Notes on a nanobody against a RovC-like domain

The target is a T6SS Transcription factor RovC-like DNA binding domain-containing protein from unclassified Sphingobium.
Target sequence: MIIDPGPDFPVPHALPGLQQLQQAEDGTHAVLFAGGRTIRLWLRGPQREPRTAFHLLDDPLFDERLRATSHARLWLRGTGGSATPQSDLSPFQAARFDLMLRLLDAHVDGATLRELAYLAYPAMPDLSATLWKASSERRGTHRLLTQALRLRDGDYRDLLRAG
Starting nanobody, numbered straight along the chain: EVQLVESGGGLVQTGDSLRLSCAASGSPVTSYPTAWFRQAPGKQRELVARVWRAGDVFYADFAKVRFTISRDTAKQTVYLQMSSLRPEDTAVYYCAVRINNADYWGQGTQVTVSS

A model of the two together, with the target as the first chain:
Amino acid sequence: MIIDPGPDFPVPHALPGLQQLQQAEDGTHAVLFAGGRTIRLWLRGPQREPRTAFHLLDDPLFDERLRATSHARLWLRGTGGSATPQSDLSPFQAARFDLMLRLLDAHVDGATLRELAYLAYPAMPDLSATLWKASSERRGTHRLLTQALRLRDGDYRDLLRAG
Amino acid sequence: EVQLVESGGGLVQTGDSLRLSCAASGSPVTSYPTAWFRQAPGKQRELVARVWRAGDVFYADFAKVRFTISRDTAKQTVYLQMSSLRPEDTAVYYCAVRINNADYWGQGTQVTVSS
């Protein structure tokens, strides 16, 4: 997710749950582990905004991005260490959701199903075209991507029906 | 327009290490999927390594142990660290960035590994 930090935003090295940190001219790239979820941040810089701003791409993933942003915002404002939303997601559900978001991001960037399979199944060997077409990895990746796309669409419809 | 410039190639001996660099102008290249490819004389261009937007990395089998792709967002540079180089690693190495499903390529940098 993309953030324009304000003056009260935590310094990158003090981010709660920090796993990876990479400094850049365009800002800082951080990976957090927060309440059983992996959160990937791009803190854009140099920024002189009076308040922290979160950028949400208005793309087909908007609702998923909005939920992830809400969770990250709570975590970053100091409630994450004690008020994690763990009751909503198990560690297995959180890891699966993170994988689904990473697959959706790569899919939008033009990843083929085979390229997505290497994200979902990092130990997958270099299969021939014939073996790839028949592989369980291909079927599992297609199912995961389809499920991710449906959850994005279904969450919209379900929310509207419940309201 | 995105322009990519590779550097760090050269003539080295078997067992040496090299770090290739790929820099871009006019775009935050480290925020997009970036890849290294190589092409030896008479062979097809082949993927060496890729880093996706979210940071997931992929390596070709020949590169998994000896090569590392990384990003330095402060310098807007993508690296390929190559270790334990062998004569079969001799090739022109190309950087590519994917922006809006279009690939942009650098000019390539020659790596030559002598016996």
Nothing here was measured: the structures are computed, and each effect comes from comparing how a structure prediction model scored the interfaces.

Trial 1. The first trial paired two mutations, P to E at position 33 and D to L at position 56. The modelled interaction got much weaker, so the starting design remained the best. P33, in CDR1, had rested against the target's D109, and D56, in CDR2, had formed a salt bridge with the target's R102 while touching L119. The model could not place the variant with confidence, so there are no new contacts to compare. A likely reason is charge: E33 would bring a negative group towards D109, and L56 cannot pair with R102. The two effects cannot be separated.

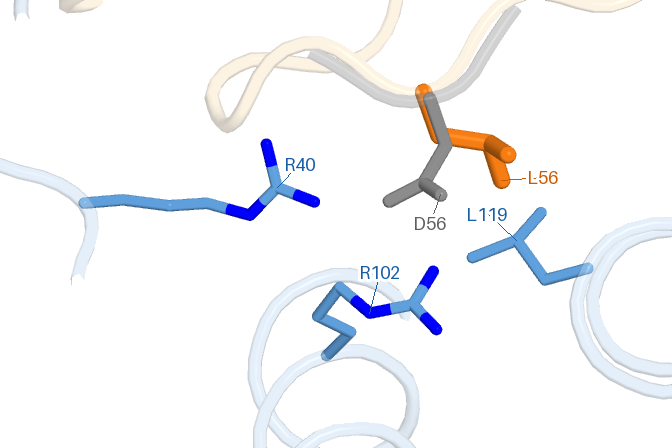
D to L at position 56, with the old side chain in gray, the new one in orange and the target's R40, R102 and L119 in blue. Here and below, any dashes link polar atoms that lie close in one sampled model; some don't hold up in repeat predictions, and the text doesn't count them.

Trial 2. Next came S to G at position 31, in CDR1. The mutant outperformed the starting design in silico and became the best design so far. S31 had only grazed the target's W42, and G31 had no lasting contact at all. The binder shifted in its predicted pose, which brought its R53 near the target's R67, a residue of the same charge. None of these contacts accounts for the gain.

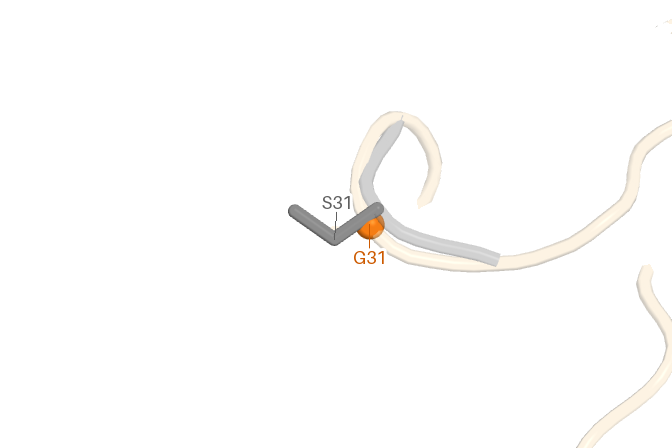
S to G at position 31, with the old binder laid onto the new pose and no target residue close enough to be drawn.

Trial 3. W to Y at position 52, in CDR2, was tried alone. Predicted affinity fell sharply, and the mutation was not kept. W52 had lain across the target's A106, A111, E115 and L119. Y52 still touched A106 and A111, added D109 and hydrogen-bonded to E115, but lost L119, and the pose changed. The smaller ring may have filled the greasy part of the site less well, though the new contacts do not fully explain so large a drop.

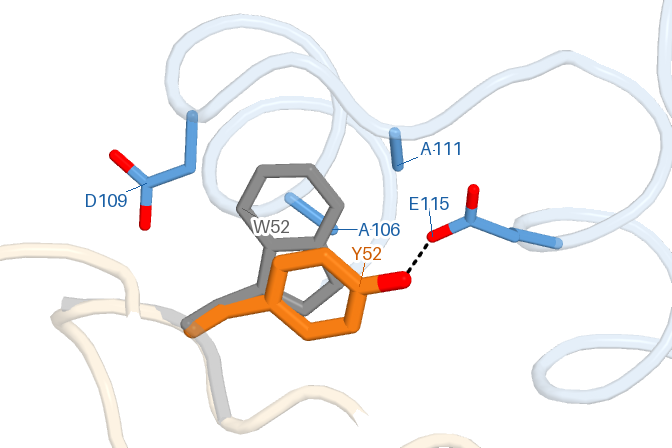
W to Y at position 52, with the old binder laid onto the new pose and the target's A106, D109, A111 and E115 drawn.

Trial 4. Here W to Y at position 52 was combined with A to S at position 54, also in CDR2. The pair underperformed by a wide margin in silico, leaving the design with G31 as the best. Before the change, W52 covered A106, A111, E115 and L119 of the target, and A54 sat against its R102. No reliable placement came out for the double mutant. The loss cannot be assigned to S54, because Y52 was present too.

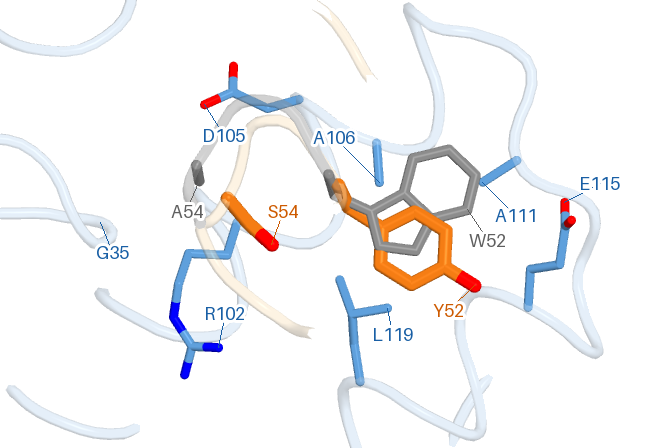
W to Y at position 52 and A to S at position 54, laid onto the earlier pose, with the target's G35, R102, D105, A106, A111, E115 and L119 drawn.

Trial 5. Three mutations were made together: W to S at position 52, R to I at position 53 and R to Y at position 98. The modelled interaction became far weaker, and all three were dropped. In the best design so far, W52 provided a broad contact surface, and R53 (CDR2) formed a salt bridge with the target's D109 despite lying near two target arginines, R37 and R67. R98, in CDR3, made only slight contact around G110 and E115. The variant had no dependable pose. Losing both the large ring and the charge facing D109 probably hurt, but the shares are unknown.

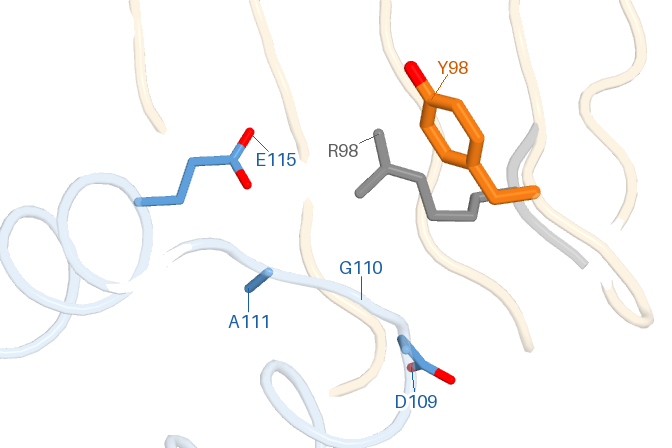
R to Y at position 98, laid onto the earlier pose, with the target's D109, G110, A111 and E115 drawn.

Trial 6. P to R at position 28, in CDR1, was joined to W to Y at position 52. Predicted affinity dropped heavily, and the best design did not change. P28 had no steady contact with the target, whereas W52 held its usual patch of A106, A111, E115 and L119. The model gave no trustworthy pose for the pair. Y52 had also failed alone on this same background, so R28 at least did not rescue it.

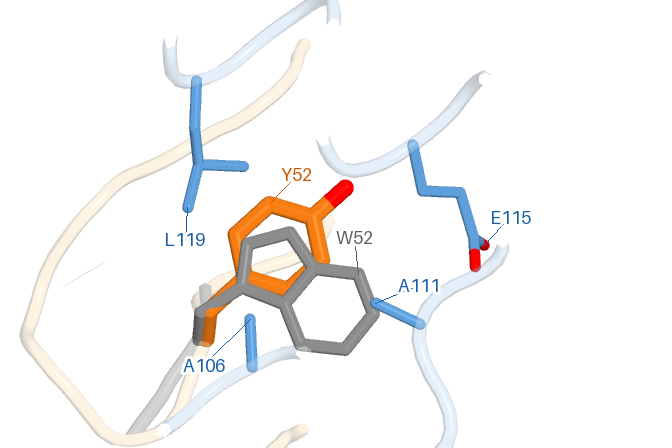
W to Y at position 52, laid onto the earlier pose, with the target's A106, A111, E115 and L119 drawn.

Trial 7. This trial combined P to A at position 33, D to G at position 56 and N to F at position 101. In silico the triple mutant did far worse than the best design so far, which was retained. It put three contacts at risk: P33 against D109, the D56 salt bridge with R102, and a hydrogen bond from the side chain of N101, in CDR3, to the backbone of the target's G110. The prediction did not settle on a pose. Glycine has no charge to offer R102 and phenylalanine's side chain cannot hydrogen-bond to G110, so either loss may have contributed.

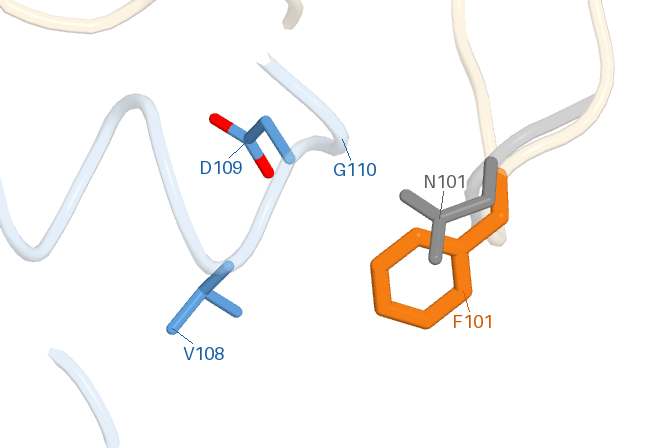
N to F at position 101, laid onto the earlier pose, with the target's V108, D109 and G110 drawn.

Trial 8. R to E at position 53 was tested by itself. The modelled interaction weakened greatly, and R53 stayed. R53 had paired with the target's D109 and lain against R37, with R67 also nearby. No confident pose emerged for E53. Because nothing else changed, the loss belongs to this mutation; the likely reason is that a negative side chain would repel D109 where a positive one had attracted it.

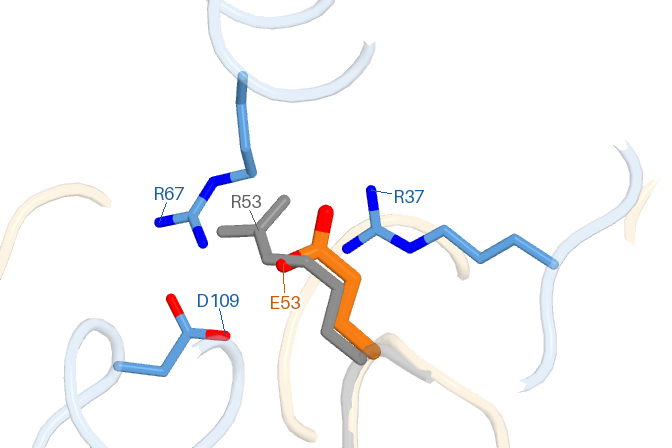
R to E at position 53, laid onto the earlier pose, with the target's R37, R67 and D109 drawn.

Trial 9. Three CDR2 mutations went in together: A to S at position 54, V to I at position 57 and F to H at position 58. Predicted affinity rose, and the triple mutant became the best design so far. The direct contacts hardly changed: S54 still touched R102, I57 made no steady contact, and H58 still lay against the target's Y118, as an aromatic ring can. The new contacts came from the binder's framework residue D61, which touched the target's D126 and hydrogen-bonded to it through both its backbone and its side chain. Which mutation brought the gain is unresolved.

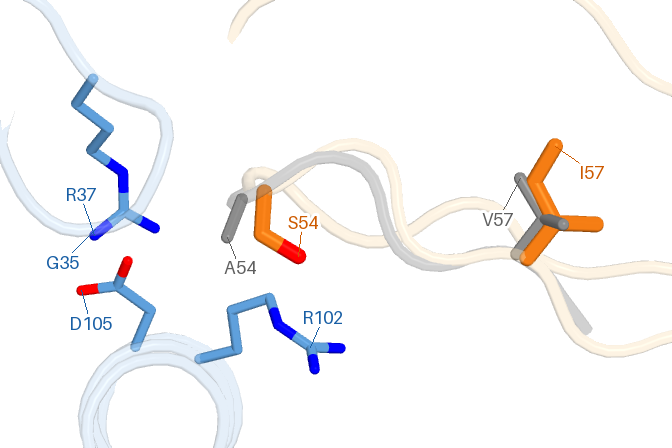
A to S at position 54 and V to I at position 57, with the target's G35, R37, R102 and D105 drawn.

Trial 10. H to F at position 58, which restored the original residue, was paired with R to G at position 98. The result was a much weaker modelled interaction, and neither mutation was kept. H58 had rested on Y118. R98 by now formed a salt bridge with the target's E115 and a hydrogen bond to the backbone of G110. The variant could not be placed reliably. Glycine removes the charge that met E115, a plausible cause, though F58 may have added to the loss.

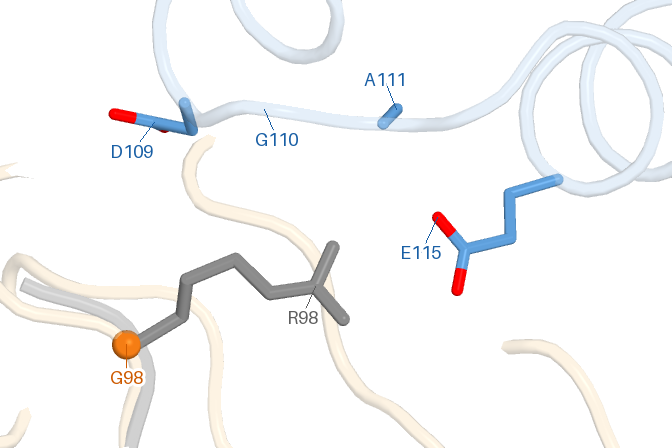
R to G at position 98, laid onto the earlier pose, with the target's D109, G110, A111 and E115 drawn.

Trial 11. S to E at position 27, P to R at position 28 and W to Y at position 52 were combined. The variant fell far behind in silico, so the design from trial 9 remained the best. Neither E27 nor R28, both in CDR1, reached the target steadily. Y52 kept E115 and L119 but gave up A106 and A111, while the binder's S54 moved from R102 to the target's G36. The lost contacts fit a weaker interface, but they do not show which mutation was to blame.

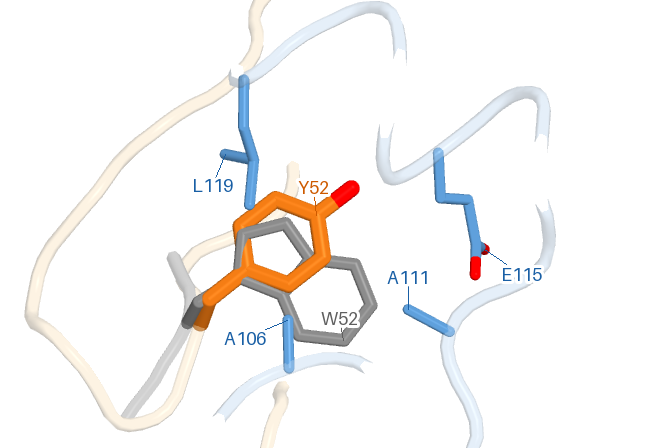
W to Y at position 52, with the target's A106, A111, E115 and L119 drawn.

Trial 12. R to I at position 53 was joined to D to G at position 56. Predicted affinity fell by a large amount, and both original residues stayed. I53 still touched D109 but could not form the salt bridge, and G56 only brushed L119, with no hold on R102. The binder's S54 also lost R102, and N101 lost its hydrogen bond to G110; W52 touching D109 was the one gain. Two charge pairs vanished together, which probably explains much of the drop.

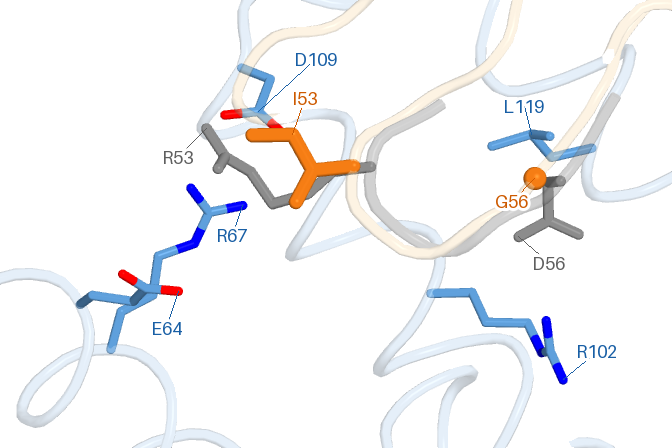
R to I at position 53 and D to G at position 56, with the target's E64, R67, R102, D109 and L119 drawn.

Trial 13. P to R at position 28 and W to Y at position 52 were tried again, now on the design from trial 9. The modelled interaction was about as strong as before, so the best design did not change. Y52 touched E115 and L119 and hydrogen-bonded to the backbone of E115, which may have offset the lost contact with A106 and A111. Elsewhere, R53 gained a salt bridge with the target's E64, and R98 touched G110. Trial 11 differed only by having E27 as well, which points to E27 as costly there, although its contacts do not show why.

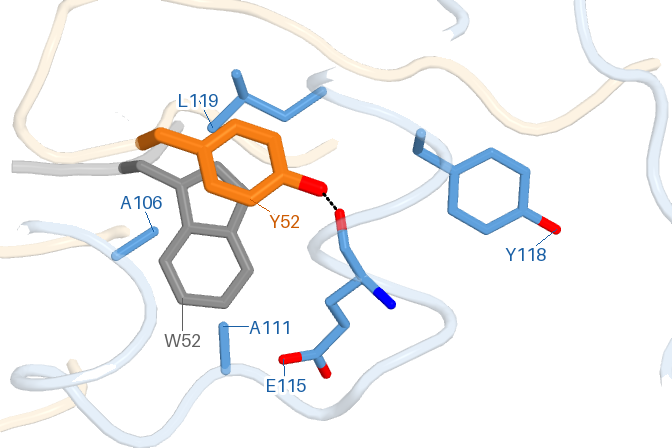
W to Y at position 52, with the target's A106, A111, E115, Y118 and L119 drawn.

Trial 14. R to D at position 50, R to S at position 98 and N to Q at position 101 were made together. In silico the variant was far inferior, and none of the three was kept. R50, in CDR2, and R98 had both formed salt bridges with the target's E115, while N101 and R98 each hydrogen-bonded to the backbone of G110. No firm pose was found. Replacing two positive charges near E115 with one negative and one neutral residue would be expected to hurt, whatever Q101 did.

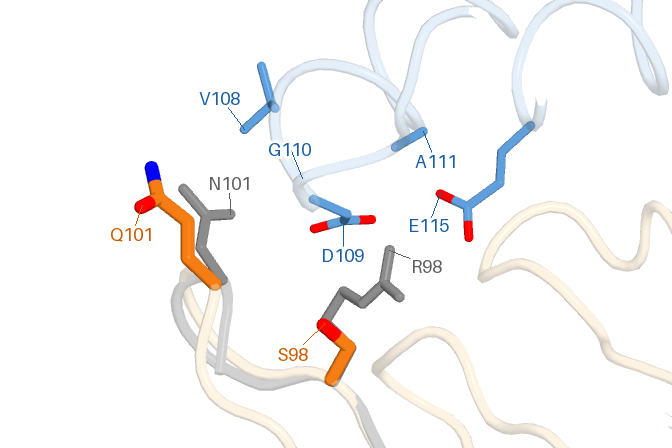
N to Q at position 101 and R to S at position 98, laid onto the earlier pose, with the target's V108, D109, G110, A111 and E115 drawn.

Trial 15. G to S at position 31 restored the original CDR1 residue. Predicted affinity was essentially unchanged, and the design with G31 remained the best. Neither residue made steady contact with the target, which fits the flat result. The benefit of G31 in trial 2 therefore did not carry over to this background.

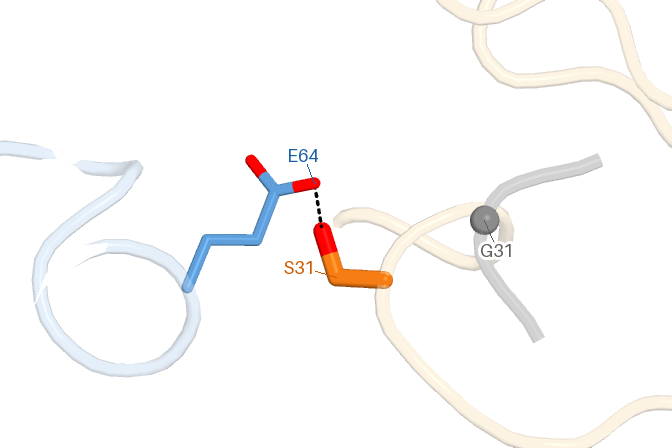
G to S at position 31, with the target's E64 drawn.

Trial 16. G to S at position 31 was now combined with W to Y at position 52. The pair outperformed the previous best in silico and was carried forward. S31 again made no steady contact. Y52 lost A106 and A111 but kept E115 and L119 and hydrogen-bonded to the backbone of E115; R50 also came to rest on E115, and S54 on G36, while D56 no longer lay against R102. Since S31 alone had changed nothing, Y52 probably supplied the gain, perhaps through its polar hydroxyl group.

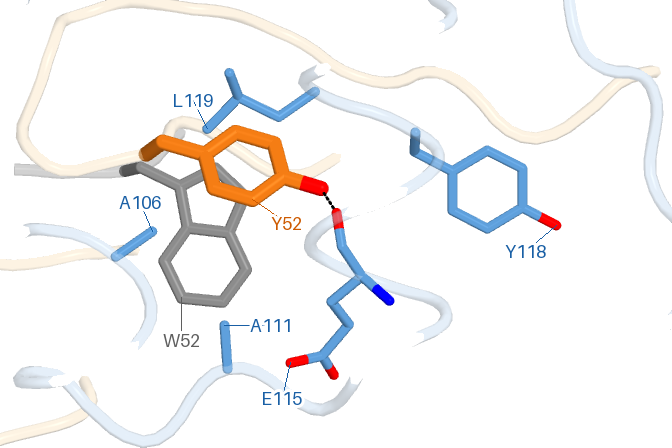
W to Y at position 52, with the target's A106, A111, E115, Y118 and L119 drawn.

Trial 17. The last trial combined R to Y at position 53, D to W at position 56 and N to H at position 101. The modelled interaction became much weaker, and the design from trial 16 stayed the best. Y53 touched E64 and R67 and hydrogen-bonded to D109 through its backbone, but the salt bridge was gone. W56 lay against A106, Y118 and L119 without pairing with R102, and H101 made only faint contact near G110. The pose shifted, and Y52 lost L119. The added aromatic surface apparently did not make up for the lost charges.

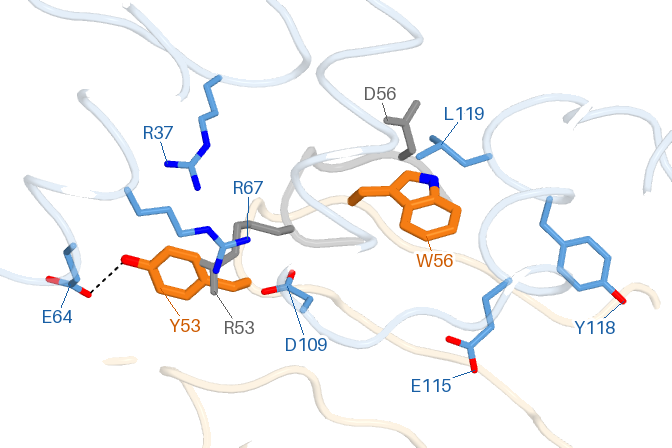
R to Y at position 53 and D to W at position 56, with the target's R37, E64, R67, D109, E115, Y118 and L119 drawn.

The best design overall was the one from trial 16, predicted to bind far more strongly than the start. It differs from the start by W to Y at 52, A to S at 54, V to I at 57 and F to H at 58.
Final sequence: EVQLVESGGGLVQTGDSLRLSCAASGSPVTSYPTAWFRQAPGKQRELVARVYRSGDIHYADFAKVRFTISRDTAKQTVYLQMSSLRPEDTAVYYCAVRINNADYWGQGTQVTVSS

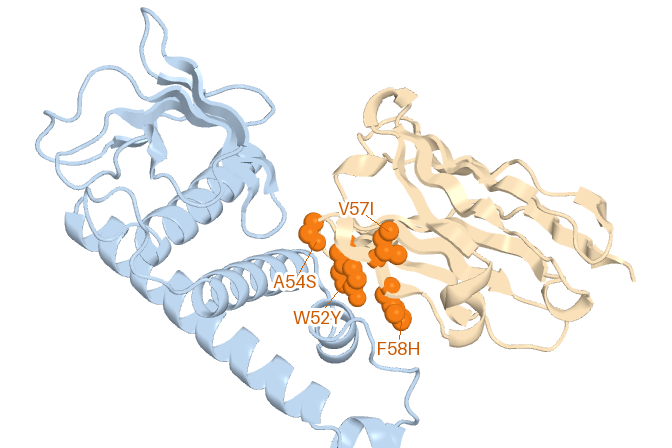
The whole final complex, with the target in pale blue, the binder in pale orange and the side chains that differ from the start as orange spheres.

What this target wants from a binder, as far as the predictions go, is charge placed to match its own. Position 53 has the clearest case: they favor arginine facing D109, since glutamate alone was very costly, and isoleucine and tyrosine failed in combinations. They also favor a negative residue at 56 for R102, and positive ones at 50 and 98 for E115. Every replacement at those three positions did badly, but always alongside other mutations.

Position 101 seems to suit asparagine, whose side chain reaches the backbone of G110, and position 33 a small, uncharged proline beside D109; this evidence too comes only from combinations. At 58 an aromatic ring against Y118 looks suitable, with histidine part of a winning set. D61 meets D126 but was never varied.

Position 52 wants a large aromatic residue, and the choice depends on its surroundings: tyrosine failed on the earlier background, then held level or gained on the later one, except when E27 was present. The predictions advise against negative charge near D109 or E115, against trading the charged residues for greasy or tiny ones, and against judging a mutation from one background. Whether any of these designs truly binds remains unknown.